Interviewer: The target is small ribosomal subunit protein uS15: MAVADLNKADIVKSNARSANDTGSPEVQVALLTARINELTPHFKLHAKDHHGRRGLLKMVNARKSLLSYLKRKDAARYTALIQKLGLRK

The starting design is an antibody Fv: VH: QVQLQQSGPRLVRPSQTLSLTCAISGDSDDDLVDAYSWIRQSPSRGLEWLGRTLYLTNWLNYYAVSVKSRITVNPDTSRNQFTLQLNSVTPEDTALYYCARDVVTYRGQDYIEYWGQGTLVTVSS VL: QSALTQPASVSGSPGQSITISCTGTSSDDVDDDYVSWYQQHPDKAPKVLLYDVSKRPSGVSSRFSGSKSGNTASLTISGLQAEDQADYHCSSIAKYNRTVFGGGTKLTVL

A model of the two together, with the target as the first chain:
């Protein structure tokens, strides 16, 4: 089992809303946040890393969309999630 | 669209800290990364980008080599503002200062579209 | 000295095409694919004309086009008009997410 797979399972478990939750906004945002944090140190270190730049920004945009959806659907869940993950309001 | 309104002093004495504030208003595209810059302009140096603050998981700051030891850009999301602090100014820092919103997207856009009105700051004793 | 070099001035007559160059240093410090162009009229903030070398934001006339060859990007203005008289700045992205500007080019419409 790869280290990345083990870390992903821990993130799913700690953010799941129920025992089999692998796809809620909370789980998806937590997985994206972990991946964004992993890649952020490499962001634009080198001027010509177009692929890495675009991949990172796609994840940031996807997280923003999920958070906007969650805020519209359930403001309390949104507030709890951003506090848990250390994200801004 | 996005509008930027600048405020701050127009005269600063040498060795003091130049502080400018940029208030952000208007509707932004949900696809944009939160990214804001300070740029200045003078006859001798033309346009000079000073720094950027950009939100991924935390606010990240990037600064021009020429000012990196003296500059801080601070976002203030509670007031929809961001600030520039430039320490230990000299007359060489006299310039027209702009705040700006960067357009940064995963589709390859990376340019400066929304600019404040500009603040002419004179550094003189 | 700026990492991006532009001619100090160019001129043209109404209806002509003119080209403004923007040449980077021969190094890996500047992203040749992230060249942008800005138009600046007197006492106004710059306005973006092109990004990614040749792409136009919404609302920018197709008279403005861009290209590059090697480390030189070019802005071409076709069908030159009096209101095109302005300063033109190129920019690019350097390492560590730094933006760099060229020295600017004053376009005079004769």
């Amino acid at each position: 089992m790869a280290v990345a797979d083990l870390n992903k399972a821990d993130i799913v478990k700690s953010n799941a809303r129920s025992a089999n939750d692998t796809g809620s906004p909370e789980v998806q945002v937590a997985l994206l946040t972990a991946r964004i944090n992993e890649l952020t140190p490499h962001f634009k270190l080198h001027a010509k890393d177009h692929h890495g730049r675009r991949g990172l920004l796609k994840m940031v945009n996807a997280r923003k969309s999920l958070l906007s959806y969650l805020k519209r659907k359930d403001a309390a869940r949104y507030t709890a999630l951003i506090q848990k993950l250390g994200l801004r309001k | 669209q996005v509008q930027l309104q600048q405020s701050g002093p127009r005269l600063v004495r040498p060795s003091q800290t130049l502080s400018l504030t940029c208030a952000i208003s208007g509707d932004s595209d949900d696809d944009l990364v939160d990214a804001y810059s300070w740029i200045r302009q003078s006859p001798s140096r033309g346009l000079e980008w000073l720094g950027r603050t950009l939100y991924l998981t935390n606010w990240l700051n990037y600064y021009a080599v020429s000012v990196k030891s003296r500059i801080t850009v601070n976002p203030d999301t509670s007031r929809n503002q961001f600030t520039l602090q430039l320490n230990s100014v000299t007359p060489e820092d006299t310039a027209l200062y702009y705040c700006a919103r960067d357009v940064v997207t995963y589709r390859g856009q990376d340019y400066i579209e929304y600019w404040g009105q500009g603040t002419l700051v004179t550094v003189s004793s | 000295q700026s990492a991006l070099t532009q001619p100090a001035s160019v001129s043209g007559s109404p209806g002509q095409s003119i080209t403004i160059s923007c040449t980077g240093t021969s190094s890996d410090d500047v992203d040749d694919d992230y060249v942008s162009w800005y138009q600046q009229h007197p006492d106004k903030a710059p306005k973006v004309l092109l990004y990614d070398v040749s792409k136009r934001p919404s609302g920018v006339s197709s008279r403005f086009s861009g290209s590059k060859s090697g480390n030189t990007a070019s802005l071409t203005i076709s069908g030159l008009q009096a209101e095109d008289q302005a300063d033109y700045h190129c920019s690019s992205i350097a390492k560590y997410n730094r933006t760099v500007f060229g020295g600017g080019t004053k376009l005079t419409v004769l």

How does it sit on the target?

Designer: Every structure and binding effect here is computed rather than measured. Numbering is sequential along each chain; antibody residues carry VH or VL, and unlabelled residues are the target's.

The Fv covers a largely basic surface of helices and loops. In CDR-H2, VH Leu54, Leu56 and Leu60 lie against the Thr40 and Phe43 patch, while VH Thr57 hydrogen-bonds to Asn37 and Arg63. VH Asp34, Tyr55 and Trp59 gather around Arg88. CDR-H3 rests on the helix bearing Leu57, and CDR-L1 meets His50. Each design is compared with the reference, the best so far.

Interviewer: What happens with VH Asp31 to His, VH Trp59 to Glu and VH Leu60 to Tyr?

Designer: Predicted affinity is much lower. In the reference, VH Trp59 leans on Arg88, VH Leu60 meets Thr40 and VH Asp31 grazes Asn61. Losing the ring beside arginine may matter, but the new binding geometry is uncertain.

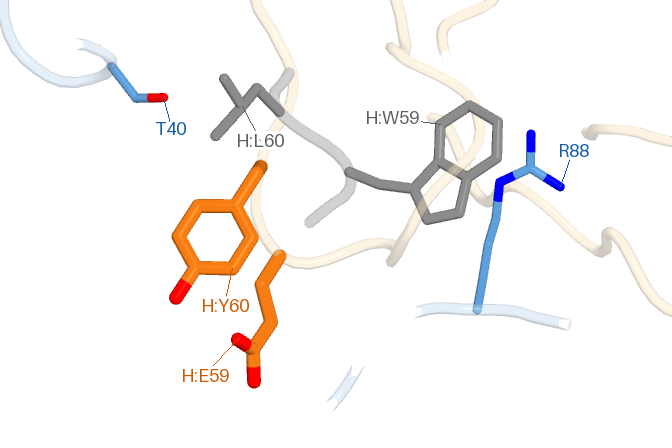
VH Leu60 to Tyr and VH Trp59 to Glu are overlaid on the reference pose near Thr40 and Arg88, with old side chains gray, new ones orange and target residues blue. Only one of the repeated predictions is pictured each time, with dashes for its possible hydrogen bonds; the text follows the consensus of the predictions, so the two can differ.

Interviewer: And VH Leu54 to Tyr, VL Asp33 to Asn and VL Lys95 to Glu?

Designer: This design is predicted to bind worse. It enlarges the side chain facing Phe43, removes a charge beside His50 and reverses another near Leu45. Without a reliable pose, the cause stays open.

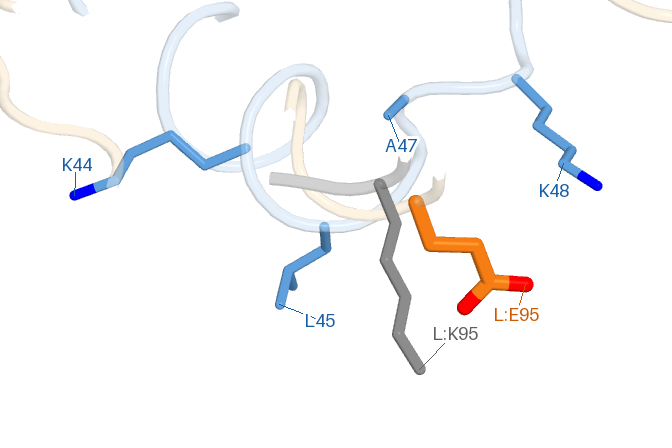
VL Lys95 to Glu is shown near Lys44, Leu45, Ala47 and Lys48.

Interviewer: How about VH Asp34 to Gln, VL Asp31 to Arg and VL Tyr34 to Asp?

Designer: The modelled interface deteriorates. VH Gln34 rests against Lys89 but cannot replace the salt bridge to Arg88. VL Arg31 keeps the hydrogen bond to His50, whereas the short VL Asp34 loses the ring's packing against His50 and Arg53. Either loss could contribute.

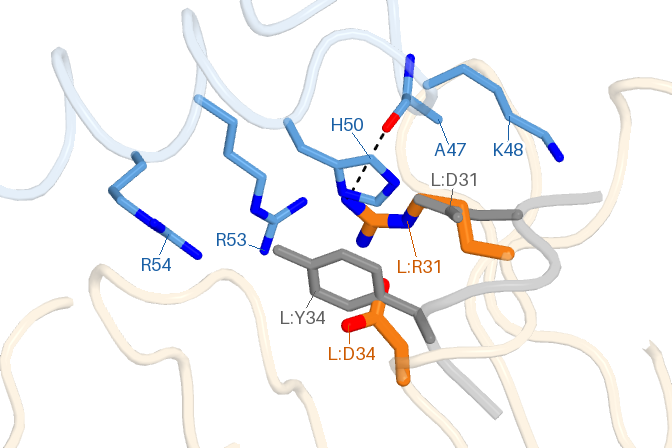
VL Asp31 to Arg and VL Tyr34 to Asp appear with Lys48, His50 and Arg53.

Interviewer: What of VH Asp30 to Thr, VH Trp59 to Gln and VL Lys95 to Trp?

Designer: They are predicted to destabilize the complex greatly. The ring against Arg88 goes, a bulky one arrives near Leu45, and a residue whose backbone bonds to Lys64 changes. The resulting contacts are unclear.

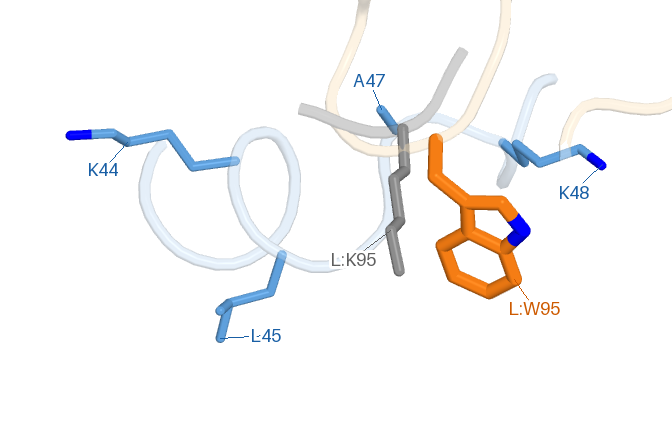
VL Lys95 to Trp is drawn with Lys44, Leu45 and Ala47.

Interviewer: And VH Asp31 to Thr, VL Asp33 to Asn and VL Tyr34 to Trp?

Designer: These are expected to hurt badly. VL Asp33 and Tyr34 both contact His50 in the reference. Two fewer negative charges could weaken attraction to this basic target, or tryptophan may fit poorly, though no dependable pose confirms either.

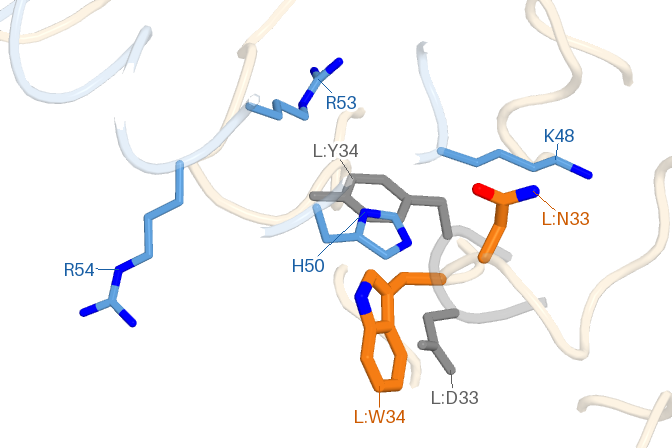
VL Tyr34 to Trp and VL Asp33 to Asn are shown with His50 and Arg53.

Interviewer: What about VH Trp59 to Tyr, VL Ile93 to Val and VL Asn97 to Gln?

Designer: Predicted affinity is about the same, so the reference stays. VH Tyr59 remains aromatic and trades packing for a hydrogen bond to Arg88. The VL substitutions are conservative and involve only glancing contacts, which may explain the tolerance.

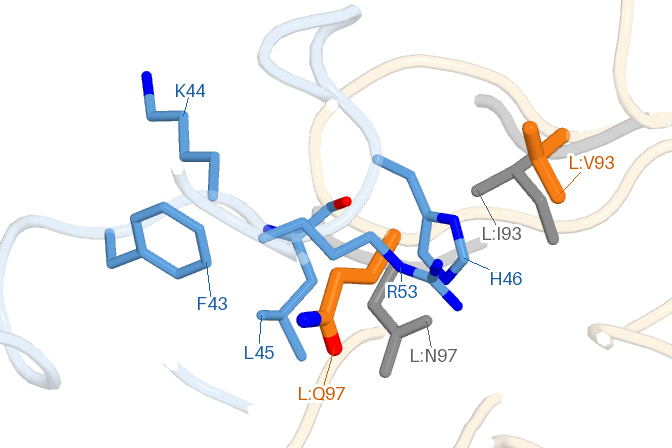
VL Asn97 to Gln and VL Ile93 to Val appear with Lys44, His46 and Arg53.

Interviewer: And VH Arg107 to Gly, VH Gly108 to Glu and VL Val30 to Leu?

Designer: The design is predicted to bind far worse. The original residues make little or no target contact and the new pose is uncertain, so contacts don't explain it. Moving a glycine might change the shape of CDR-H3.

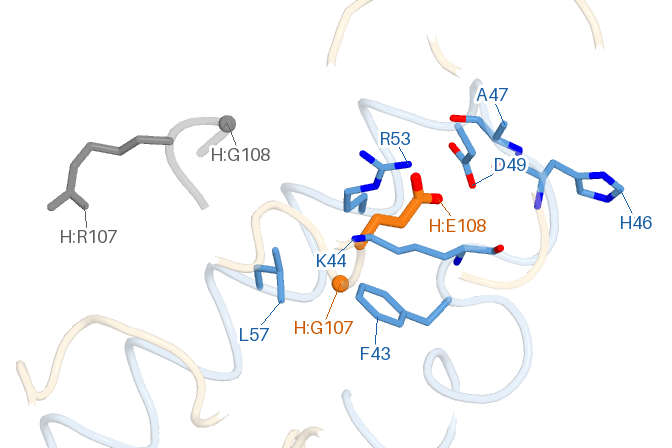
VH Arg107 to Gly and VH Gly108 to Glu are overlaid on the reference pose near Lys44, Asp49 and Arg53.

Interviewer: How do VH Leu56 to Gly, VH Val104 to Ile and VL Lys95 to Val fare?

Designer: The modelled interface deteriorates sharply. In the reference, VH Leu56 presses against Thr40 and bonds through its backbone to Arg63, while VH Val104 meets Leu57. Glycine removes a hydrophobic side chain and may loosen the loop, although the new arrangement is unresolved.

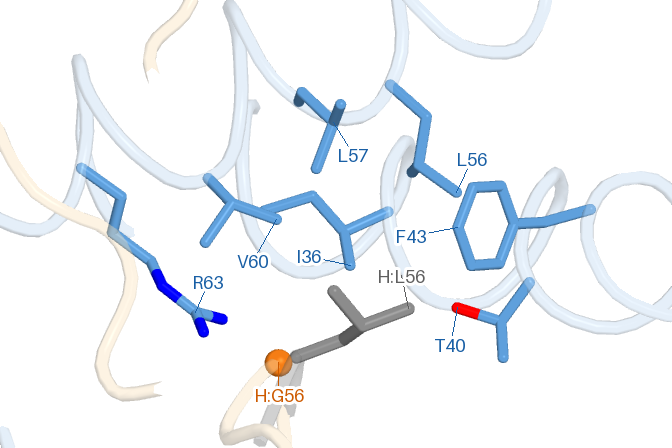
VH Leu56 to Gly is shown among Thr40, Phe43 and Arg63.

Interviewer: And VH Tyr55 to Ser, VL Asp29 to Glu and VL Asn97 to Val?

Designer: Predicted affinity is far lower. VH Tyr55 lies along Arg88 and hydrogen-bonds to its backbone, while both VL positions are peripheral. Serine is probably too short for that role, but there is no trustworthy pose to check.

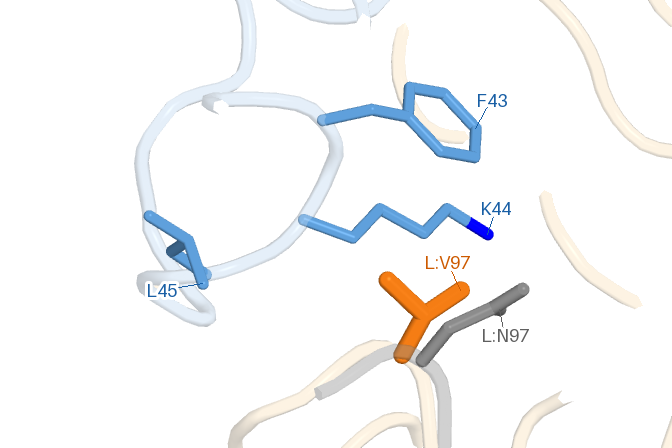
VL Asn97 to Val is overlaid on the reference pose beside Phe43, Lys44 and Leu45.

Interviewer: What about VH Tyr55 to Ile, VH Asp110 to Pro and VL Asp33 to Asn?

Designer: This set is expected to hurt severely. Isoleucine lacks tyrosine's hydroxyl for bonding to Arg88, proline constrains CDR-H3, and negative charges disappear near Arg53 and His50. With the placement uncertain, all remain possible causes.

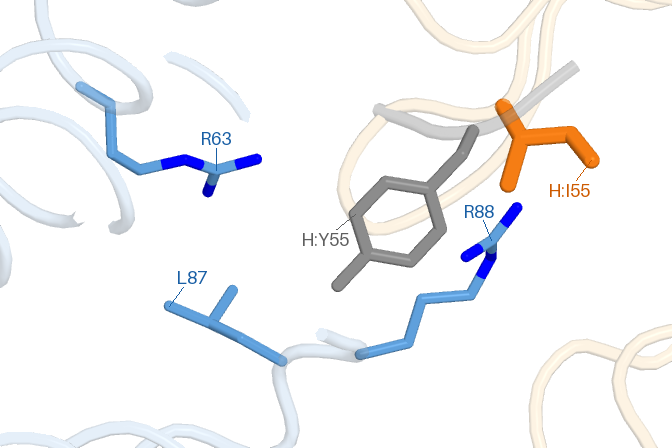
VH Tyr55 to Ile appears with Arg63, Leu87 and Arg88.

Interviewer: And VL Asp29 to Asn, VL Asp32 to Leu and VL Tyr96 to His?

Designer: Predicted binding is essentially unchanged, and the reference stands. VL His96 gives up a backbone hydrogen bond with Lys44 and packing against Leu45, apparently at little net cost. The two aspartates only brush the target, suggesting that not every negative charge matters.

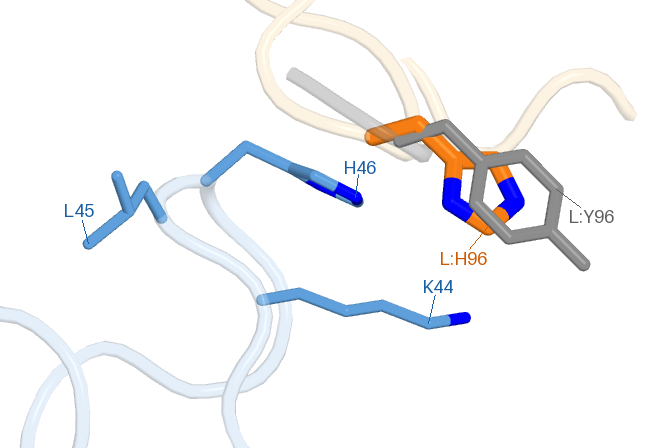
VL Tyr96 to His is drawn beside Lys44, Leu45 and His46.

Interviewer: What of VH Asp29 to Asn, VH Asp31 to Thr and VL Ala94 to Val?

Designer: They are predicted to destabilize the complex. The original residues merely skim Lys64, Asn61 and Ala47, and no clear pose emerges, so the contacts offer no explanation.

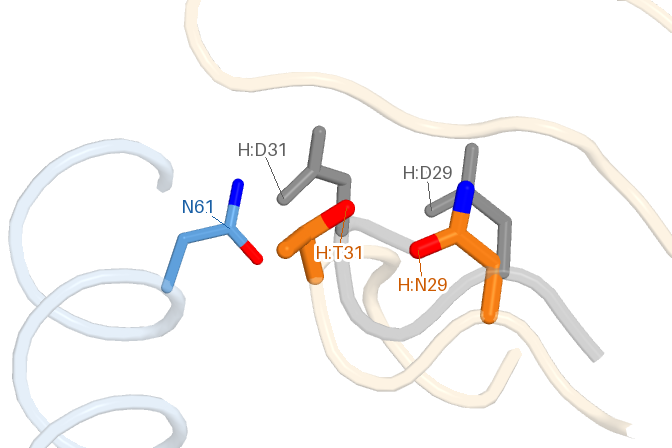
VH Asp31 to Thr and VH Asp29 to Asn are shown with Asn61.

Interviewer: And VH Asp34 to Tyr, VH Val104 to Phe and VL Asp33 to Gln?

Designer: This design is predicted to bind much worse. Tyrosine cannot form the Arg88 salt bridge, phenylalanine may crowd Leu57, and glutamine removes a charge beside His50. These are inferences from the reference, since the new geometry is unreliable.

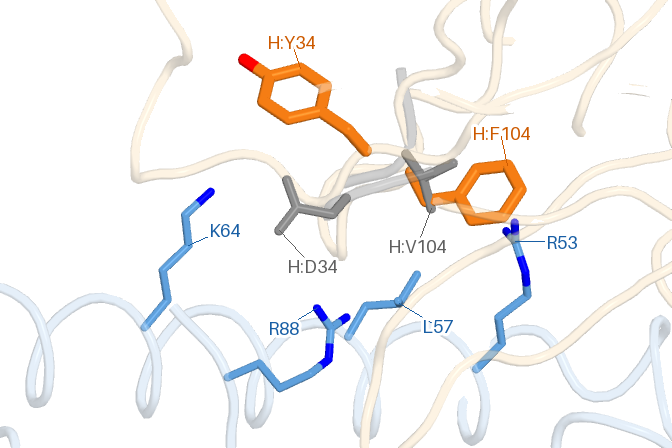
VH Val104 to Phe and VH Asp34 to Tyr appear with Leu57, Lys64 and Arg88.

Interviewer: How about VH Asp30 to Pro, VH Trp59 to Tyr and VL Tyr34 to Trp?

Designer: Predicted affinity is lower. VH Pro30 loses the backbone bond to Lys64, VL Trp34 finds no lasting contact, and VL Asp31 lets go of His50. VH Tyr59 bonds to Arg88 as it does in the earlier neutral design, making the other two substitutions likelier causes.

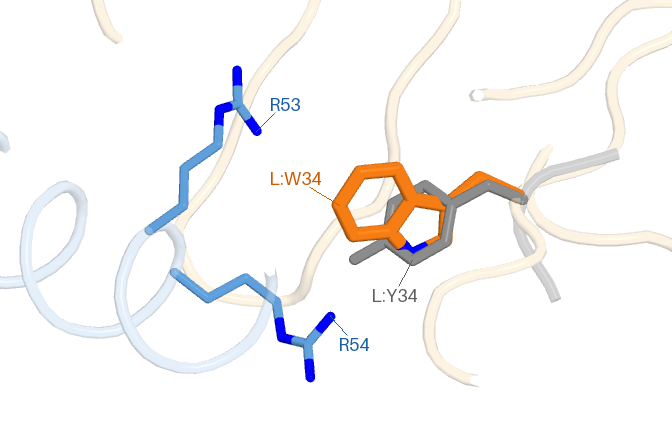
VL Tyr34 to Trp is shown near Arg53 and Arg54, with the reference overlaid on the new pose.

Interviewer: And VH Thr57 to Trp, VH Leu60 to Tyr and VL Asp28 to Lys?

Designer: The modelled interface improves greatly, and this becomes the reference. VH Trp57 spreads across Thr33, Ile36 and Asn37, with its backbone bonding to Thr40 and Arg63. VH Tyr60 keeps the Thr40 contact, VL Lys28 brushes Ala47, and VH Asp34 gains a salt bridge to Lys64. Covering more of the helix may help, but no substitution is isolated.

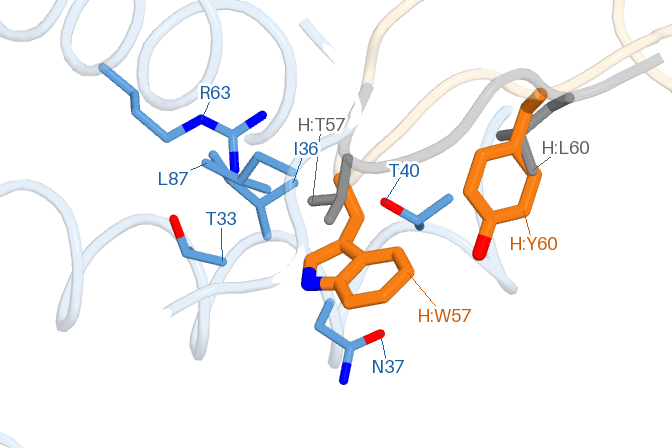
VH Thr57 to Trp and VH Leu60 to Tyr appear with Thr33, Ile36, Asn37 and Thr40.

Interviewer: From there, what about VH Val33 to Trp, VH Trp59 to Gln and VL Val30 to Ile?

Designer: They are expected to hurt greatly. In this reference, VH Val33 sits against Val60, where tryptophan may be too large, and VH Trp59 bonds to the backbone of Arg88. VL Val30 is peripheral. The new contacts cannot be assigned reliably.

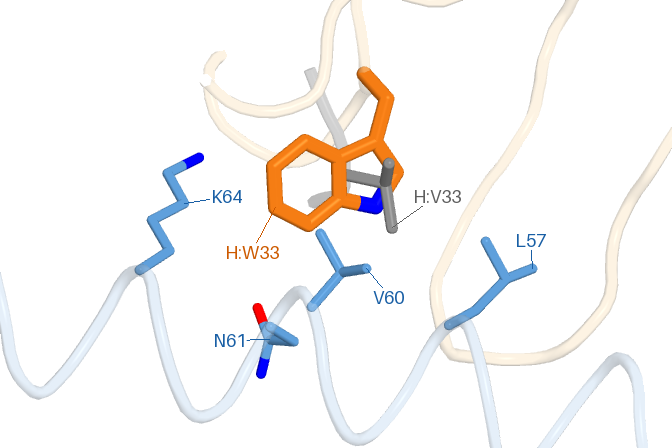
VH Val33 to Trp is drawn with Leu57, Val60, Asn61 and Lys64.

Interviewer: And VH Trp57 to Thr, VH Tyr60 to Leu and VH Gly108 to Lys?

Designer: Predicted affinity is higher, making this the reference, with VL Lys28 carried forward. The restored VH Thr57 bonds to Asn37 and Arg63 and touches Leu87, while VH Leu60 still meets Thr40. VH Asp34 and Tyr55 regain their polar contacts with Arg88. VH Lys108 bonds to Arg53 through its backbone, so any benefit may come from loop shape more than charge. The two aromatic rings appear dispensable here.

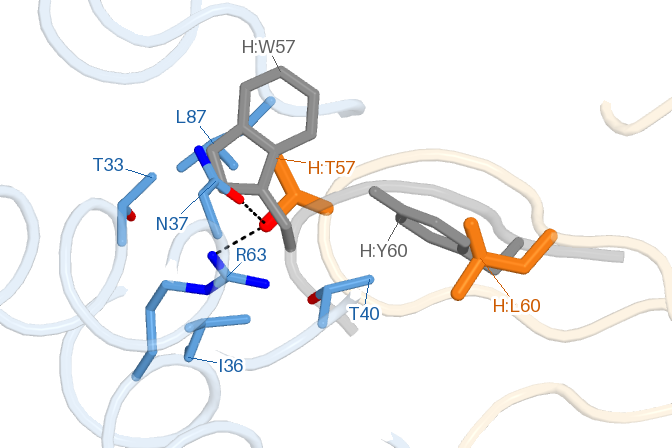
VH Trp57 to Thr and VH Tyr60 to Leu are shown with Asn37, Thr40, Arg63 and Leu87.

Interviewer: What happens with VH Asp30 to Tyr, VH Tyr55 to Glu and VH Tyr106 to Arg?

Designer: They are predicted to destabilize the complex strongly. VH Tyr30 loses the backbone bond to Lys64. VH Arg106 only skims the helix where tyrosine covers Leu57, Lys58 and Asn61, perhaps because nearby positive charges repel it. VH Glu55 does form a salt bridge with Arg88, but that does not rescue the design.

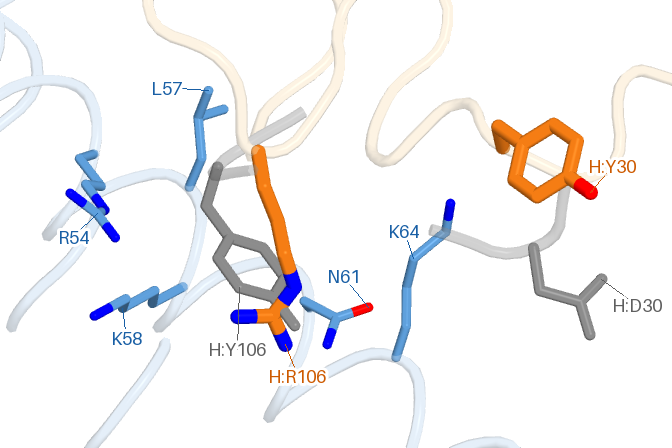
VH Tyr106 to Arg and VH Asp30 to Tyr appear with Leu57, Lys58, Asn61 and Lys64.

Interviewer: Which design ranks highest overall?

Designer: The one differing from the start by VH Gly108 to Lys and VL Asp28 to Lys, which is predicted to bind far better: VH: QVQLQQSGPRLVRPSQTLSLTCAISGDSDDDLVDAYSWIRQSPSRGLEWLGRTLYLTNWLNYYAVSVKSRITVNPDTSRNQFTLQLNSVTPEDTALYYCARDVVTYRKQDYIEYWGQGTLVTVSS VL: QSALTQPASVSGSPGQSITISCTGTSSKDVDDDYVSWYQQHPDKAPKVLLYDVSKRPSGVSSRFSGSKSGNTASLTISGLQAEDQADYHCSSIAKYNRTVFGGGTKLTVL

Neither substitution is assessed alone. Its added contacts include backbone bonds from VH Thr105 and Lys108 to Arg53, and salt bridges from VH Asp110 to Lys44 and Arg53 and from VL Asp32 to Lys48.

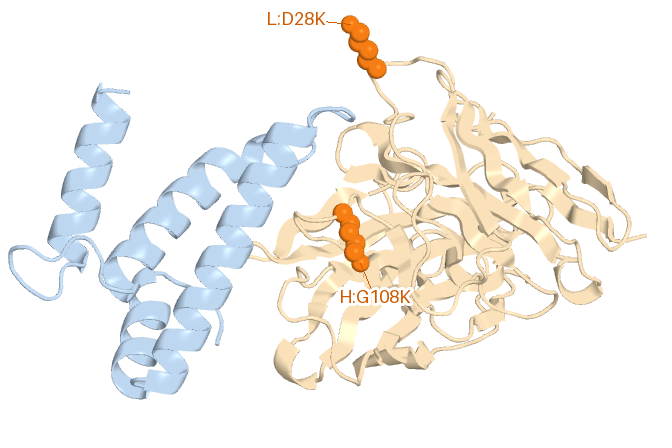
The whole complex shows the target in pale blue and the Fv in pale orange, with VH Lys108 and VL Lys28 as orange spheres.

Interviewer: So what does this target want from a binder?

Designer: The predictions favor an acid at VH 34, tyrosine at VH 55 and an aromatic at VH 59, around Arg88. They favor leucines at VH 54, 56 and 60 against Thr40 and Phe43, and valine at VH 104 and tyrosine at VH 106 over Leu57. VH 57 accommodates either a hydrogen-bonding threonine or a broad tryptophan. Around His50, they favor aspartates at VL 31 and 33 with tyrosine at VL 34.

Lysines at VH 108 and VL 28 are favored together even on this basic target, so where a charge sits seems to matter more than the total. Because the substitutions come in groups, the cautions are tentative: avoid stripping side chains from the CDR-H2 contacts, putting large rings at VH 33 or 104, or disturbing the backbone bonds to Arg63 and Lys64.